The starting design is a nanobody set against a bacterial phosphoglycolate phosphatase.

Target sequence: MTSSAPVRAVLFDLDGTLLDTAPDMIGALNALRDERGLEPLPFADLRPFVSHGSVALVRLGFPDATPSEFETLRQRFLELYGARIAEGTRPFPGTEALLDALEERRIPWGIVTNKPTRLTEALLEALELRHRACSVVCGDTFPERKPHPRPLLHAAAEAGAAPTQCLFVGDAQRDVLAARAAQMRALVARFGYIGPEDRVDSWPAHGWIDSPLDVLGWLDREADDPFLRR

Starting nanobody: QVQLVESGGGLVQPGGSLRLSCAASGIIFNGSIKGWYRQAPGKQRELVARSFSVSLINYADSVKGRFTISRDNDKSTVYLQMNSLKPEDTAVYYCNIITLGEYDEDDEDSWGQGTQVTVSS

Modelled complex:
């Protein structure tokens, strides 16, 4: 007896969906390489790995590091990233207009990210976004993280919306899987940090967007998922 | 339950070739970091090849131009083609697959049991 309802809340992944965090994360890696006398790595080679965080970036940046050297480098990366948390990070084009439109319609919006709380809070405060979000659920808020549905279900409750009234937008397979497990509609942000091995068309999403503003076309739309119809 | 099953090792003459395989099960293979390491008697384990993607691969200097890492995502299998083998390539070779988490220390670093490669002089 589940029916599609108009969207009453929108939940976002952070990196590669709401915010383009690659300039500062890649900048921090290349600053670390400079501290060690190494040439910078090309931005384009690193961009697909930004959503994987410090482990992937430091492994890519220092492939010959021993286990003890790796941990030292990773901690230094986090210091460098924290010191530049929002120097180049900006919302993707169209995001500010989207958030304004959601707020005009009185549709609450929130964030569900696997990014740690300390980094997420610093970033959102620096961009003056923290006070606008109805919920901010981070990678360490619960023992479970995406693709587990708990973070999304918590954010929906804070938004005052049933899961079937929520739209989750993300750039990774884990986002789609989390939304499906939470019984939410899922949109894939194709402008995010999608790598060459991602088979995006095979993900069980409800749709794809090429710009943040494309979300607006989904707000009044009945779900096309045959499983949820009548 | 994660299993990494290596095969293809053995005894070979200098200048010969071997192809190692590592079949993975119980693990997220697509989007993982695939690697081969080796350990010679009395030495520390060392990186041989690591693949972040089909186009982003690192090789140890000692094997560049001779070894090639590749994968078949449909079979969840990573390969190491070893050509122009030398006595100093003699070692136990280990498959390594790292399933990345976001941002914290909880990556899942999985290792095979190792396969012996012996290049007789």
């Amino acid at each position: 007896m589940t029916s599609s309802a108009p969207v009453r809340a929108v939940l976002f992944d952070l990196d590669g969906t709401l915010l383009d965090t690659a300039p500062d994360m890649i900048g921090a890696l290349n600053a670390l390489r400079d501290e060690r006398g190494l040439e910078p790595l090309p931005f384009a080679d690193l961009r697909p790995f930004v959503s994987h965080g410090s482990v992937a970036l430091v492994r890519l940046g220092f492939p010959d590091a021993t286990p003890s050297e790796f941990e030292t480098l990773r901690q230094r990366f986090l210091e460098l990233y924290g010191a530049r948390i929002a120097e180049g990070t900006r919302p993707f084009p169209g995001t500010e207009a989207l958030l304004d439109a959601l707020e005009e319609r009185r549709i609450p919006w929130g964030i569900v990210t696997n990014k740690p709380t300390r980094l997420t809070e610093a970033l959102l405060e620096a961009l003056e976004l923290r006070h606008r979000a109805c919920s901010v659920v981070c990678g360490d808020t619960f023992p479970e993280r995406k693709p587990h549905p708990r973070p999304l279900l918590h954010a929906a409750a804070e938004a005052g919306a049933a899961p079937t009234q929520c739209l989750f937008v993300g750039d990774a397979q884990r986002d789609v899987l989390a939304a499906r497990a939470a019984q939410m509609r899922a949109l894939v942000a194709r402008f995010g940090y999608i790598g060459p091995e991602d088979r995006v068309d095979s993900w069980p999403a409800h749709g794809w967007i090429d710009s943040p503003l494309d979300v607006l076309g989904w707000l009044d739309r009945e779900a096309d998922d045959p499983f949820l119809r009548r | 339950q994660v299993q990494l099953v290596e095969s293809g090792g053995g005894l070979v003459q200098p200048g010969g070739s071997l192809r190692l395989s590592c079949a993975a099960s119980g693990i997220i293979f697509n989007g993982s970091i695939k690697g081969w390491y080796r350990q010679a008697p009395g030495k520390q384990r060392e990186l041989v090849a690591r693949s972040f993607s089909v186009s982003l691969i690192n090789y140890a200097d000692s094997v560049k131009g001779r070894f090639t890492i590749s994968r078949d995502n449909d079979k969840s299998t990573v390969y190491l083609q070893m050509n122009s083998l030398k006595p100093e390539d003699t070692a136990v070779y280990y498959c390594n697959i790292i399933t990345l988490g976001e941002y914290d220390e909880d990556d899942e670093d999985s290792w095979g049991q190792g396969t012996q490669v012996t290049v007789s002089s």

Numbering runs sequentially along each chain, with no antibody scheme. All structures and binding outcomes here are computed predictions, not measurements.

CDR3 makes much of the contact. Its Y103 lies among target G53, N114, K115 and P116, while E102, D104 and D107 pair with target R174, R145 and R59. Binder F52 covers target F49, R59 and L60, and framework residues R71 and D74 form salt bridges with target E197 and R199. This design is the first baseline.

## Variant 1: S53H, I98Y, L100F

Binder S53 grazes target F49 and E197, I98 grazes target R59, and L100 rests on target H52 and A56. Binding after these swaps is predicted to fall. No reliable pose emerges. All three side chains grow, so crowding is plausible, but none can be singled out.

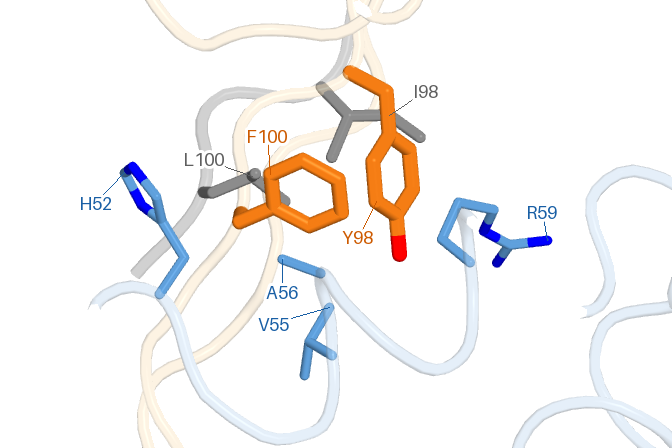
L100F and I98Y near target H52, A56 and R59, with old side chains gray, new ones orange and target residues blue. Each close-up shows one of several predicted models, with close polar atoms joined by dashes; the text counts only contacts that most of the models share.

## Variant 2: F52H, G101T, D106W

Binder F52 covers target F49, R59 and L60, G101 brushes target H52, and D106 has no lasting partner. Under this variant, the modelled interaction is disfavoured, and the binder's placement becomes uncertain. Histidine may suit the hydrophobic patch poorly, though either other swap could be responsible.

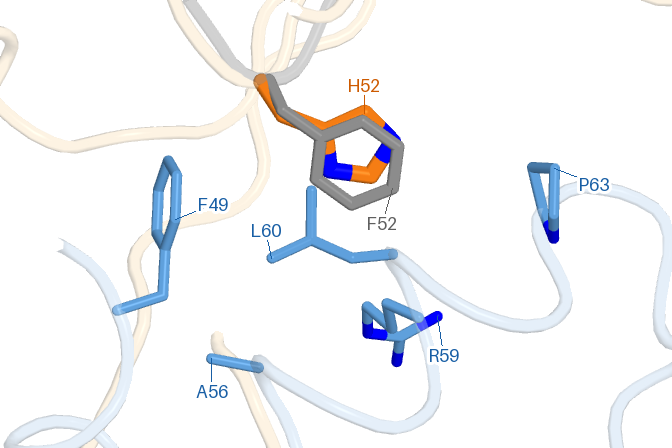
F52H beside target F49, R59 and L60.

## Variant 3: N58K, G101N, E102Y

Binder N58 and G101 lightly touch target P63 and H52, respectively. E102 bonds to target N114, R145 and R174. The combined change is predicted to hurt binding. Without a dependable structure, the loss cannot be traced to one swap.

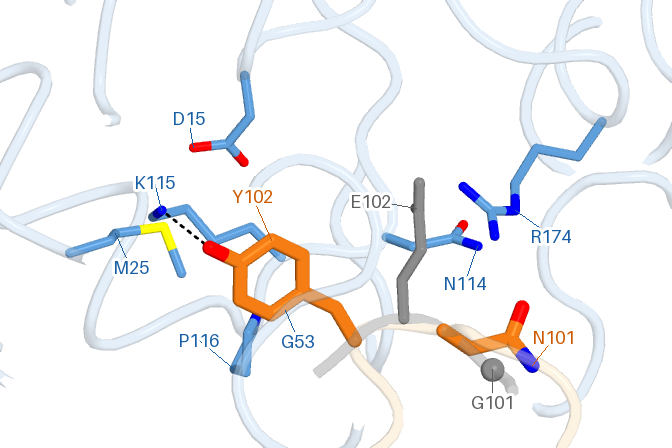
E102Y and G101N near target N114, K115 and R174.

## Variant 4: G31A

Binder G31, in CDR1, has no steady contact. Swapping in alanine is expected to leave binding about equally good. The methyl group just reaches target H52, probably too little contact to matter. The baseline stays.

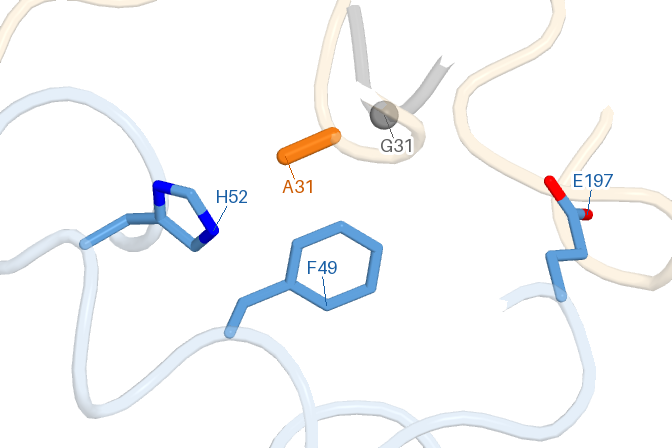
G31A near target F49, H52 and E197.

## Variant 5: D107Y

Binder D107 forms a salt bridge with target R59. Put simply, D107Y makes the binder stick less tightly in the prediction. No clear pose remains. Tyrosine removes the negative charge and adds bulk, which suggests that a small acid suits this arginine.

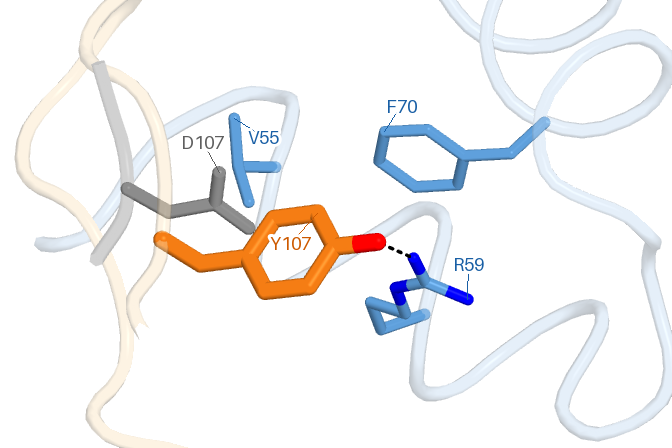
D107Y beside target V55, R59 and F70.

## Variant 6: E102Y

Binder E102 has a salt bridge to target R174 and hydrogen bonds to target N114 and R145. Predicted binding after E102Y alone is roughly unchanged, so the baseline stays.

Tyrosine packs on target H52 and R174, hydrogen-bonds to R174 and keeps the backbone bond to R145. These contacts, with small gains in CDR2, may offset the lost charge pair. Variant 3's loss therefore probably involves its other swaps.

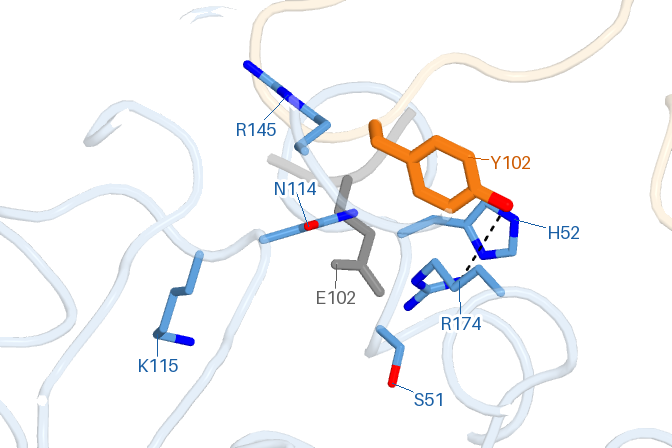
E102Y among target H52, N114, R145 and R174.

## Variant 7: F52Y

Binder F52 lies against target F49, R59 and L60. Under F52Y, which adds only a hydroxyl, interaction is predicted to be disfavoured. The binder finds no convincing position. The patch may lack either room or a bonding partner for that polar group.

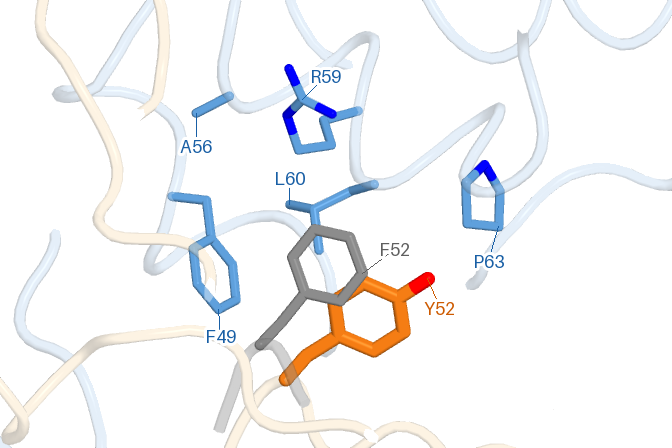
F52Y facing target F49, R59, L60 and P63.

## Variant 8: G31Y

Binder G31 offers the target no side chain. The G31Y change helps predicted binding and becomes the baseline.

The ring packs on target H52 and D198 and hydrogen-bonds to D198. Tyrosine apparently spans a gap that alanine is too short to fill. Elsewhere, binder R50 gains a salt bridge to target D64, and binder N73 a hydrogen bond to target E197.

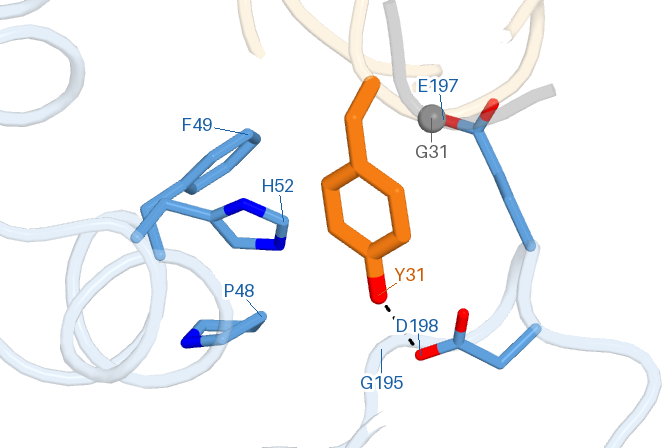
G31Y near target F49, H52 and D198.

## Variant 9: S53K

In the new baseline, binder S53 sits against target F49. Swapping in lysine is expected to give a weaker binder, and the pose becomes unreliable. Despite nearby target acids, a long charged chain may fit badly beside the phenyl ring. Variant 1's histidine is also consistent with limited room.

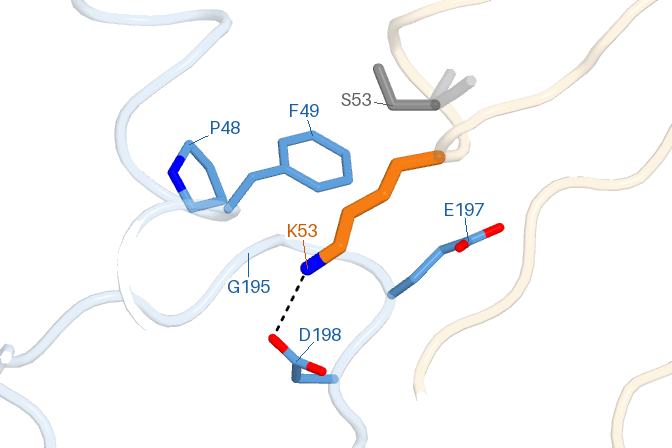
S53K near target F49, E197 and D198.

## Variant 10: F52L

Binder F52 now contacts target L60 and P63. Put simply, F52L is predicted to make the binder stick far more tightly, and it is carried forward.

Leucine itself packs only on target P63, but binder I33 and L100 both gain contact with target L60. A smaller hydrophobic side chain may let these neighbours settle closer, which also fits the results with tyrosine and histidine. Some polar contacts disappear, including binder Y103's bond to target K115, so the contacts only partly explain so large a gain.

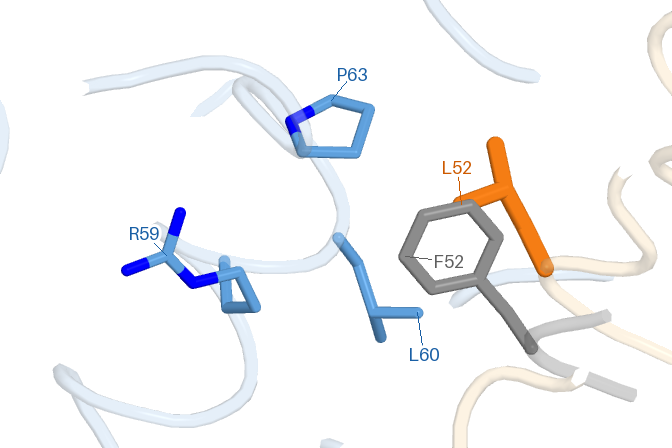
F52L beside target R59, L60 and P63.

## Variant 11: Y31W, L52A, S55E

Binder Y31 touches target F49 and H52 and bonds to D198. Binder L52 rests on target P63, and S55 hydrogen-bonds to target D45. Computed binding after these swaps is greatly reduced.

Tryptophan packs on target P48, F49 and H52 but loses the D198 bond. Alanine only skims target F49 and L60, and glutamate puts a negative charge beside target D45. Each is a plausible cost, and their shares are unknown.

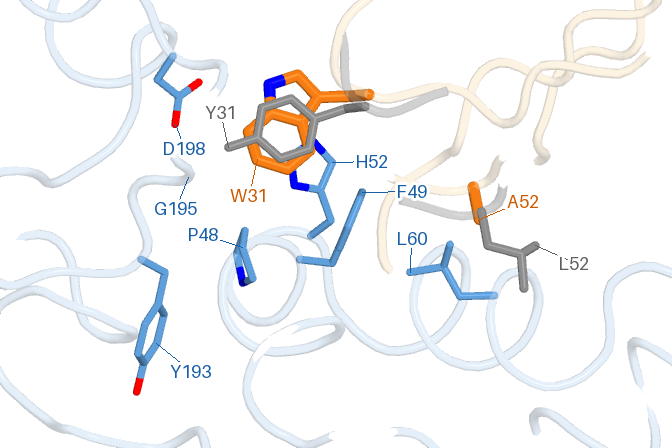
Y31W and L52A near target F49, H52, L60 and D198.

## Variant 12: Y31I, L56Y, Y103V

Binder Y31 bonds to target D198, and L56 lies on target L41 and D45. Y103 packs against target H52, G53 and N114 to P116, with backbone bonds to target H52 and V55. Under this variant, the predicted interaction is strongly disfavoured, with no trustworthy pose. Losing two well-connected tyrosines is a likely cause, although L56Y may contribute.

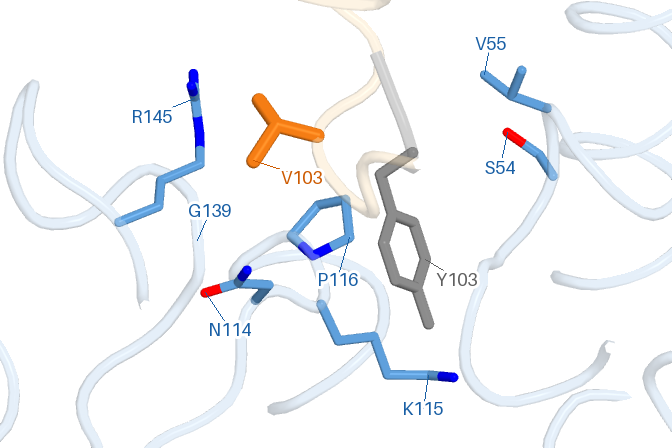
Y103V near target N114, K115 and P116.

## Variant 13: S53T, T99S, L100F

Binder S53 brushes target D45 and F49, T99 has no stable contact, and L100 covers target F49, A56, R59 and L60. Together, the changes help modelled binding, and all three enter the baseline.

Threonine hydrogen-bonds to target D45 and packs on F49, apparently compact enough to fit where lysine does not. Phenylalanine keeps leucine's partners, perhaps covering them more fully, while S99 has no steady partner. Binder Y103 regains its bond to target K115 but loses its backbone bonds to target H52 and V55, and binder D104 leaves target R145. No single swap can take the credit.

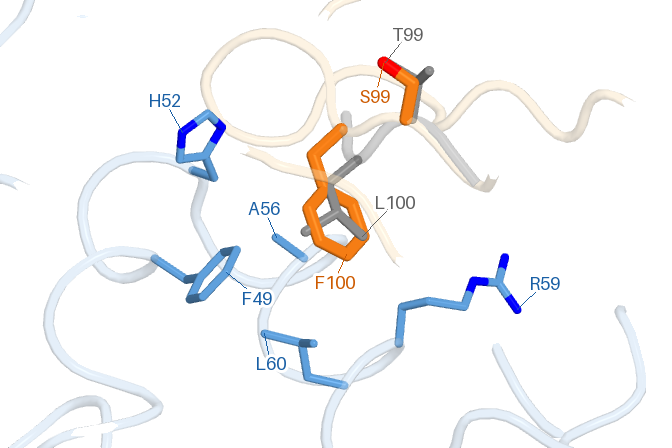
L100F and T99S near target F49, A56, R59 and L60.

## Variant 14: L56M

Binder L56 rests on target P42 and D45. Swapping in methionine should leave predicted affinity about level. It packs on target L41 and D45, seemingly trading one hydrophobic contact for another. Leucine stays.

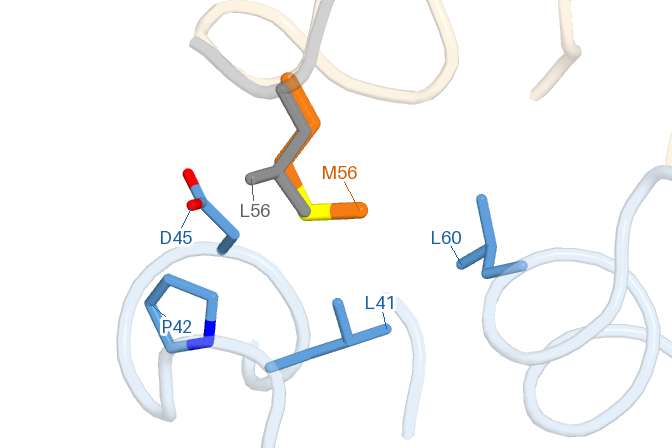
L56M beside target L41, P42 and D45.

## Variant 15: D104T

Binder D104 now hydrogen-bonds to target S54 and to the backbone of target H52, S54 and V55. Put simply, D104T loosens the predicted grip.

Threonine only grazes target V55 and R145, and binder G101 and Y103 lose their bonds to target H52 and K115, respectively. Aspartate's carboxylate probably accepts hydrogen bonds from exposed backbone NH groups at the start of a target helix, steadying CDR3 in a way threonine cannot.

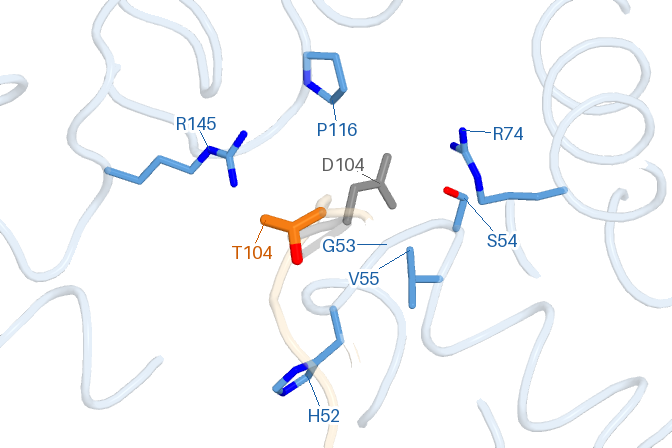
D104T near target G53, S54, V55 and R145.

## Variant 16: D104E

Binder D104 again starts with its bonds to target H52, S54 and V55. Binding after D104E is predicted to be about unchanged, so aspartate stays.

Glutamate loses the backbone bonds but still bonds to target S54, packs on P116 and reaches target R74 for a salt bridge. Compared with threonine, this suggests that the site favours a carboxylate of either length.

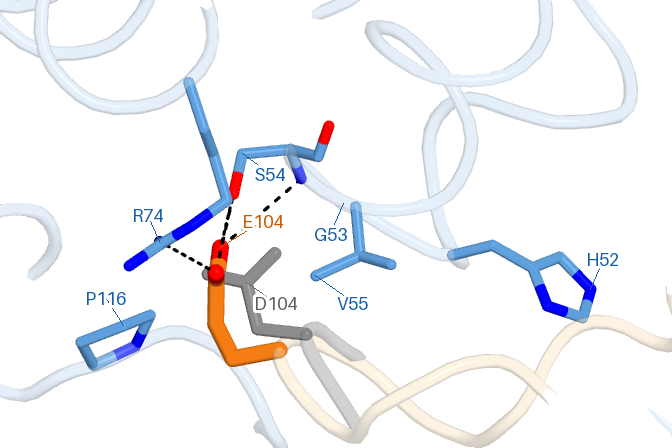
D104E near target S54, R74 and P116.

## What this target wants

The best design is variant 13, carrying G31Y, F52L, S53T, T99S and L100F. Its modelled interface is confident, and it is predicted to bind far better than the start.

Final sequence: QVQLVESGGGLVQPGGSLRLSCAASGIIFNYSIKGWYRQAPGKQRELVARSLTVSLINYADSVKGRFTISRDNDKSTVYLQMNSLKPEDTAVYYCNIISFGEYDEDDEDSWGQGTQVTVSS

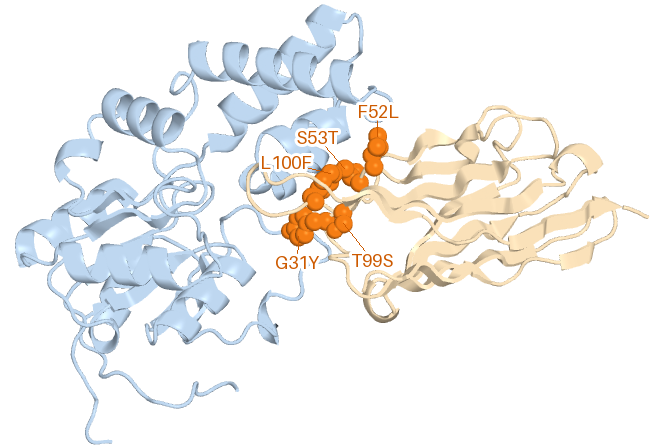
The final complex, with the target pale blue, the binder pale orange and the changed side chains as orange spheres.

The predictions favour hydrophobic cover of target F49, A56, R59, L60 and P63, shared among binder I33, L52 and F100. At binder position 52, leucine does best, and the larger aromatic rings fare worse. Binder position 31 favours tyrosine, which combines packing with a bond to target D198. Small hydroxyl side chains at binder 53 and 55 suit target D45.

In CDR3, the predictions favour acids at 104 and 107, facing target S54 and R59. Y103 appears worth keeping against target N114 to P116, although it is never swapped alone. Binder 102 accepts glutamate or tyrosine, and 56 accepts leucine or methionine. The framework salt bridges to target E197 and R199 are present in the final design but untested.

The predictions argue against tyrosine at binder 52 or 107, lysine at 53 and threonine at 104. On less direct evidence, they also discourage placing an acid beside target D45 or giving up either Y31 or Y103.